# Exploring a nanobody interface with an archaeal GST N-terminal domain protein

The target was a GST N-terminal domain-containing protein from a Candidatus Bathyarchaeota archaeon.

Target sequence: MNDYVFKRSVRSIIRLTVRVLHRRLLVQMDSTKMRPRVYTLPDCPHCEALKGWLKVRGVEFEERAFDTDVQLEFIMRNMFGNPPILEVGSRVIPSEELFVDEALDEEKLREVLESEEE

Starting nanobody, numbered sequentially rather than by an antibody scheme: QVQLQESGGGLVQAGGSLRLSCAASGSISSFSMHGWYRQAPGKQRELLASIYSGGPTLYADSVKDRFTISRDNAKNTVYLQINSLKPEDTAVYYCNSAVYISSGRGEQYWGQGTQVTVSS

All structures here were modeled, so every effect on binding is a prediction rather than a measurement.

## 1. Y52R + G106F

In the nanobody's CDR2, Y52 lay against target F66, Q71, N82 and P83 and hydrogen-bonded to Q71. In CDR3, G106 bonded to target N78 through its backbone.

Replacing both gave a variant that ranked worse, so the starting design remained the parent sequence. R52 formed hydrogen bonds with target Q71, G81 and N82 but lost P83, while F106 traded the N78 bonds for contact with M79 and F80. Losing either the aromatic ring or the flexible glycine could have been responsible.

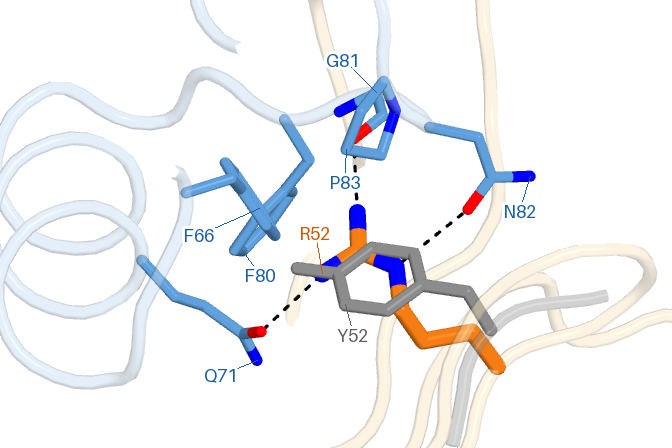
Y52R near target F66, Q71 and F80 through P83, with the old side chain gray, the new one orange and target residues blue. Dashes in these pictures mark polar contacts in a single prediction; the discussion ignores those that don't recur across predictions.

## 2. S103R

S103, in CDR3, used its backbone to hydrogen-bond with E97 on a target helix. With arginine there, the design ranked about the same, and the mutation was dropped. The backbone bond survived, and R103 added a salt bridge to target E118. Charge pairs exposed to water often contribute little, which may explain the lack of gain.

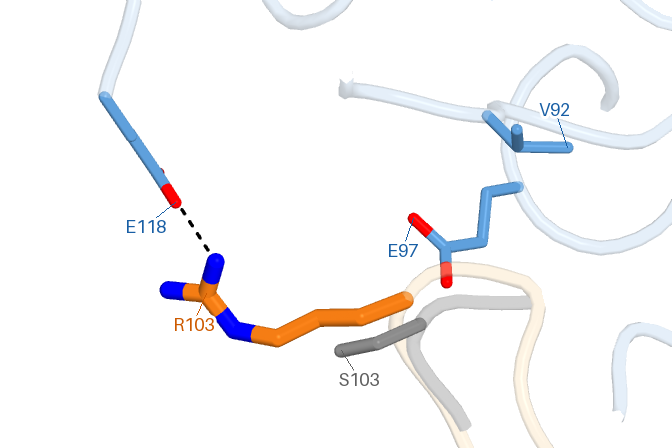
S103R with target V92, E97 and E118.

## 3. S50G

This mutation removed the side chain of CDR2 residue S50, which hydrogen-bonded to the target's helical Q71. The variant was inferior by the score and was set aside. G50 had no stable contact, and backbone bonds from binder G54 and G106 to the target also disappeared. The small hydroxyl probably helped seat CDR2 against the helix.

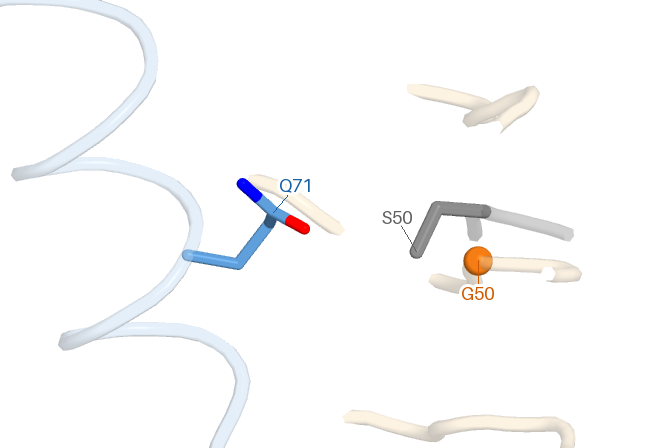
S50G beside target Q71.

## 4. S32T + A98L

S32 in CDR1 hydrogen-bonded to F80 and N82 in a target loop, while A98 in CDR3 rested against F80. Enlarging both made the design rank worse, and neither change was kept. L98 still touched F80, but T32 had no consistent partner, and binder Y52 lost its hold on target Q71. Crowding around F80 was a plausible cause, though the pair did not isolate either mutation.

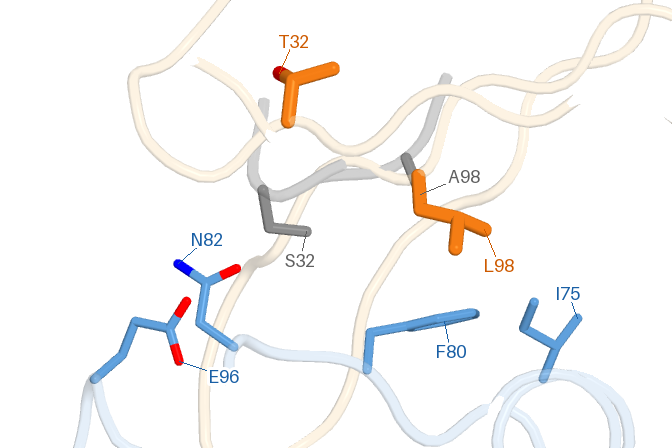
S32T + A98L with target I75, F80, N82 and E96.

## 5. S53M

The hydroxyl of S53, in CDR2, formed a hydrogen bond with target N82. Methionine in its place ranked worse, leaving the parent sequence unchanged. M53 only grazed N82, and neighboring binder G54 lost its backbone bond to the same residue. The likely cost was that neither position was left with a hydrogen bond to this asparagine.

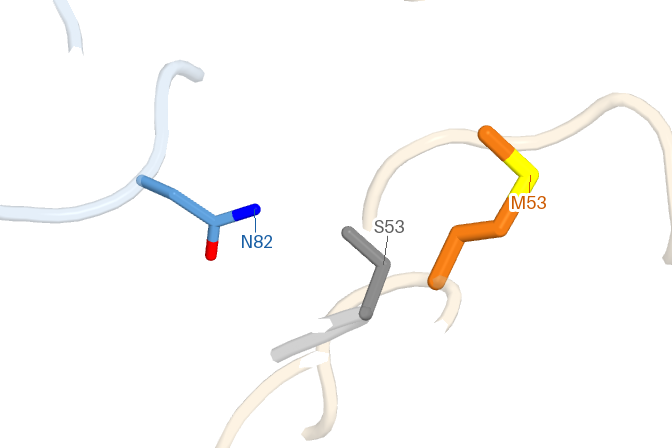
S53M next to target N82.

## 6. S103Y

Tyrosine was tried at CDR3 position 103, where serine bonded to target E97 through the main chain. The ranking was essentially unchanged, and serine stayed. Y103 preserved that bond, but its ring found no additional partner, suggesting that the side chain was largely outside the interface.

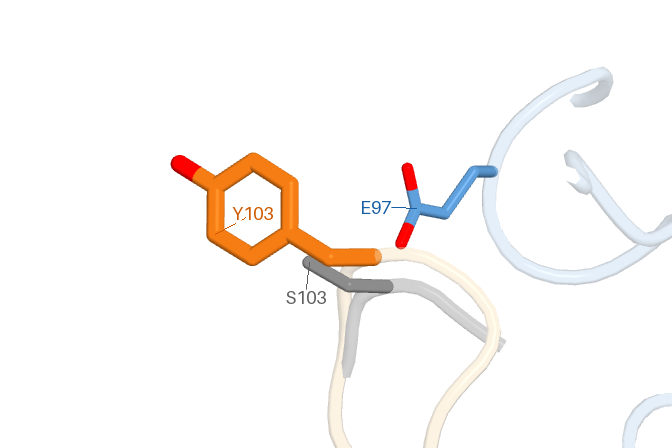
S103Y with target E97.

## 7. E107Y

E107 in CDR3 made only glancing contact with target F80. Exchanging its charge for an aromatic ring left the design level with the parent sequence, which was retained. Y107 was just as peripheral to F80, so the two rings apparently had little opportunity to pack together.

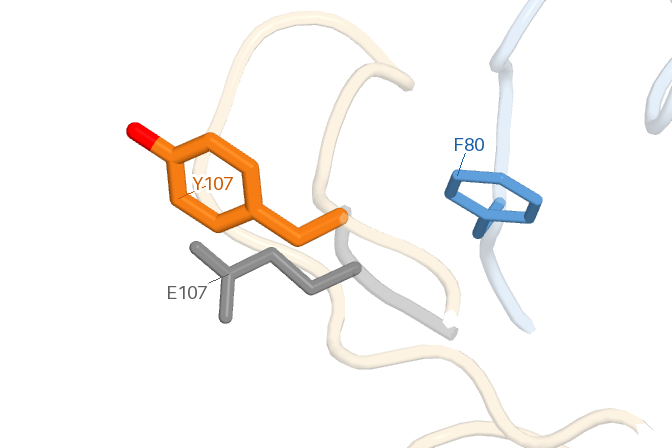
E107Y near target F80.

## 8. S103A

This mutation stripped the hydroxyl from binder S103, whose backbone bonded to target E97. The score showed no real difference, and the change was not adopted. A103 made the same bond. With arginine, tyrosine and alanine all tolerated, this position seemed to contribute mainly through its backbone.

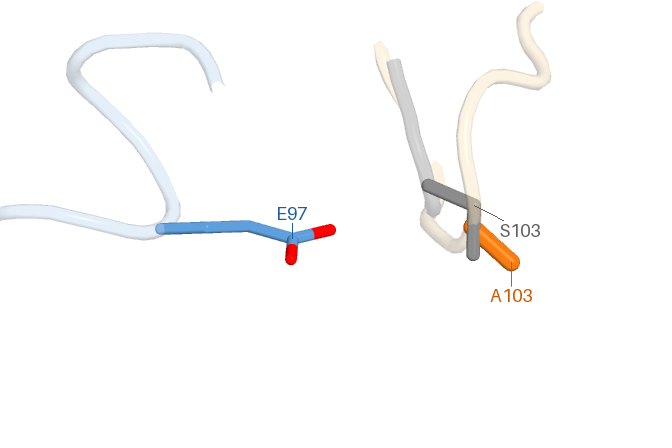
S103A with target E97.

## 9. Y52F + Y59G

Both mutations fell in CDR2. Y52 sat among target F66, Q71, N82 and P83 with its hydroxyl bonded to Q71, whereas Y59 merely brushed target T68.

The pair was superior by the score and became the new parent sequence. F52 gave up the hydrogen bond but kept the packing and also reached target L41, while G59 remained marginal. Binder Y100 gained contact with target F80. A nonpolar ring plausibly suited the patch formed by L41, F66 and P83, but the gain could not be assigned to one mutation.

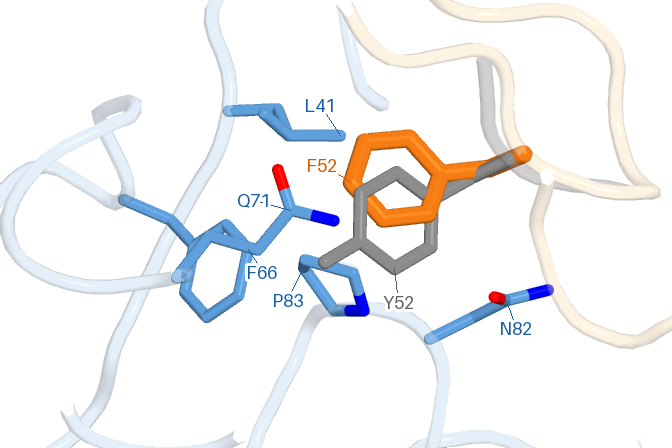
Y52F with target L41, F66, Q71, N82 and P83, the old binder overlaid on the new pose.

## 10. G104S

G104 in CDR3 formed a backbone-to-backbone hydrogen bond with target F80. The serine variant ranked better and was carried forward.

S104 itself lost that bond and only skimmed target R77 and N78. Elsewhere, binder Y100 gained contact with target M79, S103 exchanged its E97 bond for packing against target V92, and S32 recovered a bond to the F80 backbone that had vanished in variant 9. Serine is less flexible than glycine and may have favored a better-fitting CDR3 shape, since its own contacts did not explain the gain.

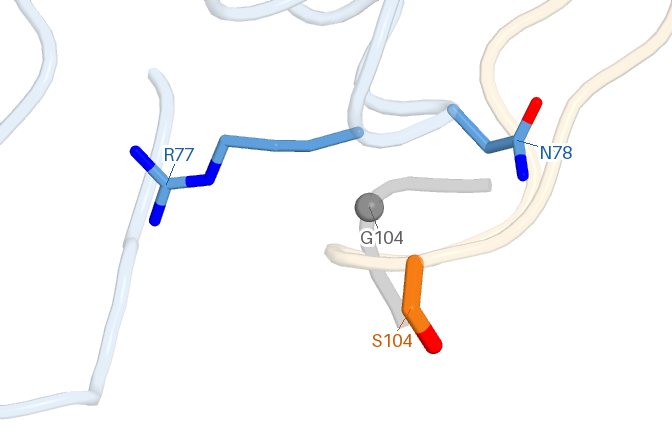
G104S near target R77 and N78, the old binder overlaid on the new pose.

## 11. G59Y

This mutation restored the original tyrosine at CDR2 position 59, where glycine scarcely met target T68. The two versions ranked about equally, so G59 stayed. Y59 was similarly remote from T68, although binder L58 lost contact with target L41. Side-chain size at 59 appeared to matter little in this background.

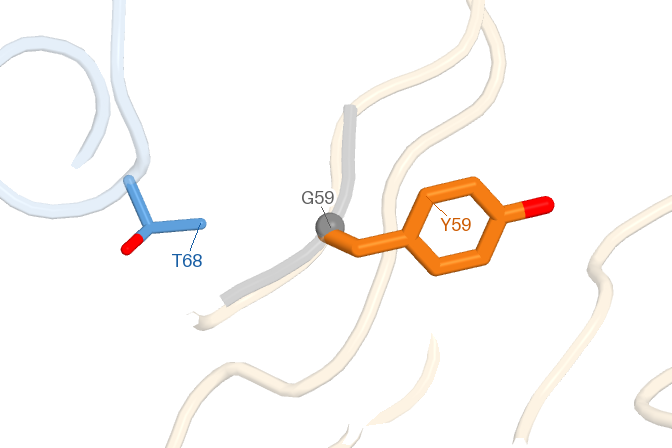
G59Y near target T68.

## 12. F52Y

Here the hydroxyl returned to binder F52, whose ring touched target L41, F66, Q71, N82 and P83. The result was close to a tie, and phenylalanine was retained. Y52 regained the Q71 hydrogen bond and touched target G81, but lost L41. Either ring seemed to serve. Because neither single reversion had a clear effect in this background, the source of the gain in variant 9 remained unresolved.

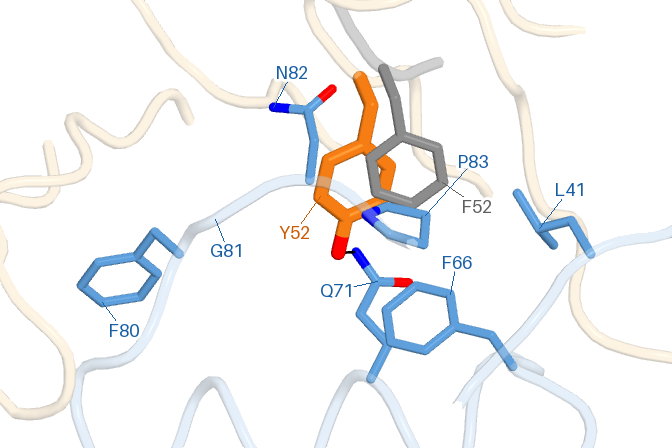
F52Y with target L41, F66, Q71 and F80 through P83.

## 13. Y100D

Y100 in CDR3 spanned target M79, F80, G81, P94, E96 and E97, and hydrogen-bonded to E97. Aspartate proved inferior by the score and was discarded. D100 reached only F80 and G81, and binder R105 lost a backbone bond to target N78. The short side chain could not cover the same surface, and its negative charge was probably unwelcome near the two target glutamates.

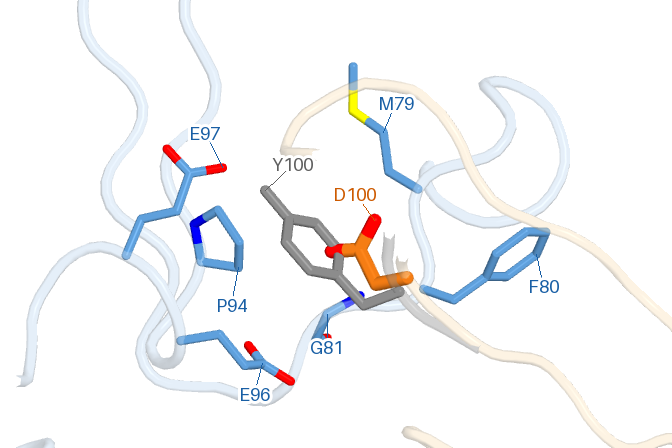
Y100D with target M79, F80, G81, P94, E96 and E97.

## 14. L58A

L58 in CDR2 pressed against target L41, F66, D67, T68 and Q71. Trimming it to alanine produced a design that ranked better and took over as the parent sequence.

A58 touched only L41. However, the backbones of binder S53 and G54 gained hydrogen bonds to target N82, and binder P56 reached target C44. Leucine may have been propping CDR2 away from the target, with the smaller residue letting the loop settle more closely.

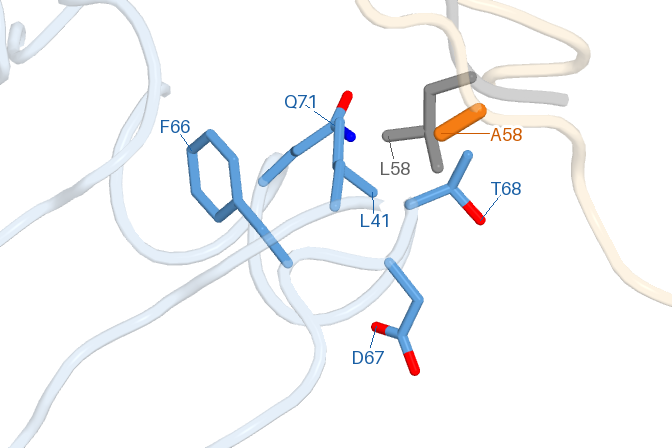
L58A with target L41, F66, D67, T68 and Q71.

## 15. S32T + S53Y

Both serines hydrogen-bonded to target N82, and S32 in CDR1 also bonded to the F80 backbone. Together the mutations made no appreciable difference to the ranking, so neither was kept.

T32 again lacked a stable contact. In CDR2, Y53 kept the backbone bond to N82, lay against that residue and added a hydrogen bond to target E102. Gains and losses may have canceled, or both changes may simply have been tolerated.

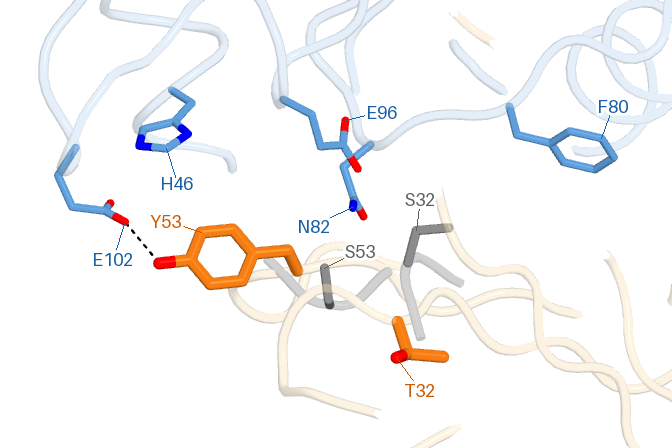
S32T + S53Y with target H46, F80, N82, E96 and E102.

## 16. S53K + G59T

Within CDR2, S53 held target N82 through both its side chain and its backbone, while G59 hardly touched target T68. This variant ranked on a par with the parent sequence, which stayed in place.

K53 retained only the backbone bond, and T59 remained peripheral. Like Y53, and unlike M53 in the earlier background, lysine still had a link to N82. That suggested the hydroxyl was dispensable as long as the backbone stayed engaged.

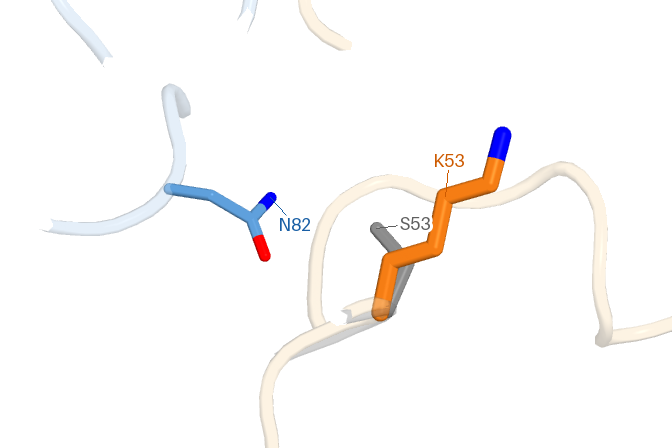
S53K beside target N82.

## 17. P56V

The ring of P56, in CDR2, nestled against target loop residues L41, C44 and P83. With valine, the design ranked far worse, and proline was retained.

V56 still touched L41 and C44 but lost P83. Binder G54 lost its bond to target N82, and S32 its bond to F80. Both residues are small and nonpolar, so the large drop probably reflected the loss of proline's ring shape and its restraint on the CDR2 backbone.

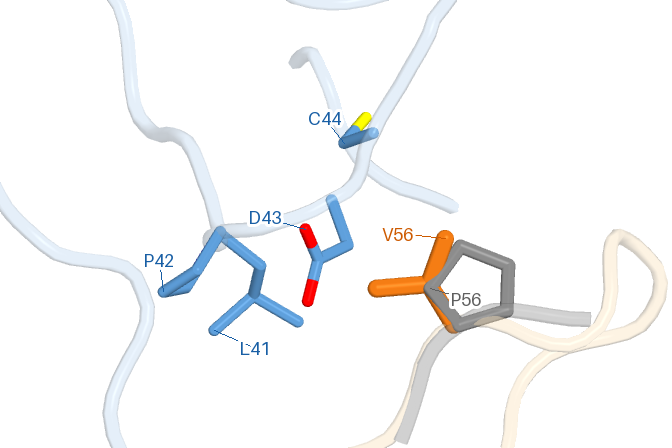
P56V with target L41, P42, D43 and C44, the old binder overlaid on the new pose.

## 18. V99G

V99 in CDR3 had only a faint contact with target F80. The glycine variant was inferior by the score and was not taken forward. G99 was equally marginal, but CDR1 contacts shifted: S32 traded its bonds to target F80 and N82 for one to E96, and M33 lost F80. Valine may have supported the arrangement of the binding loops despite offering little direct contact.

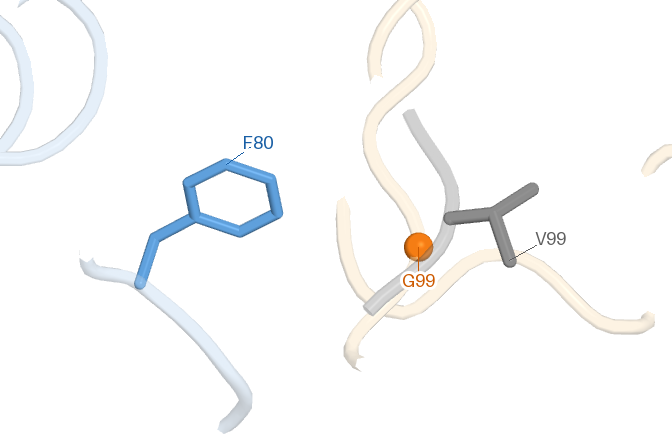
V99G near target F80.

## What the predictions favor for this target

The best design was variant 14, carrying Y52F + L58A + Y59G + G104S. It ranked far better than the starting nanobody, and its interface was predicted with confidence.

Final sequence: QVQLQESGGGLVQAGGSLRLSCAASGSISSFSMHGWYRQAPGKQRELLASIFSGGPTAGADSVKDRFTISRDNAKNTVYLQINSLKPEDTAVYYCNSAVYISSSRGEQYWGQGTQVTVSS

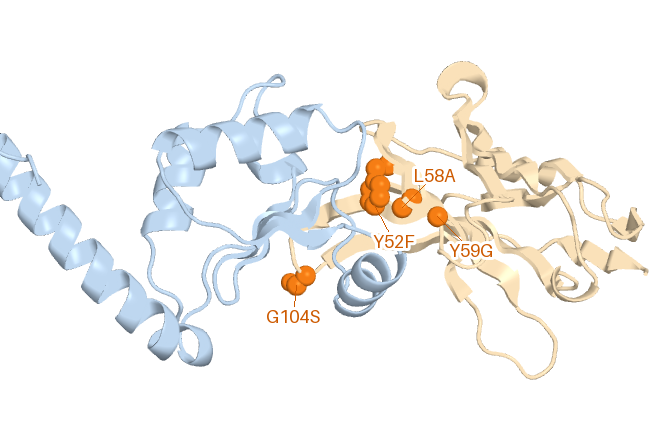
The final complex, with the target pale blue, the binder pale orange and side chains that differ from the start as orange spheres.

The modeled interface centered on the target loop from N78 to P83. Binder M33, A98 and Q108 gathered around F80, while S32, S53 and G54 hydrogen-bonded to N82. On the neighboring target helix, framework L47 touched T68 and L72, and S50 bonded to Q71.

In CDR2, the predictions favored a small hydroxyl at 50, an aromatic ring at 52 against target F66 and P83, proline at 56 and a small side chain at 58. Position 53 accepted larger residues in variants that kept its backbone bond to N82. In CDR3, they favored tyrosine at 100 to reach from target F80 to E97, valine beside it at 99, and serine over glycine at 104. Positions 59, 103 and 107 tolerated the substitutions tried.

The predictions argued most strongly against replacing P56 with valine. They also disfavored glycine at 50 or 99, a short acidic side chain at 100, and leaving positions 53 and 54 without a bond to target N82. Above all, they appeared to reward well-seated loops more than extra side-chain contacts.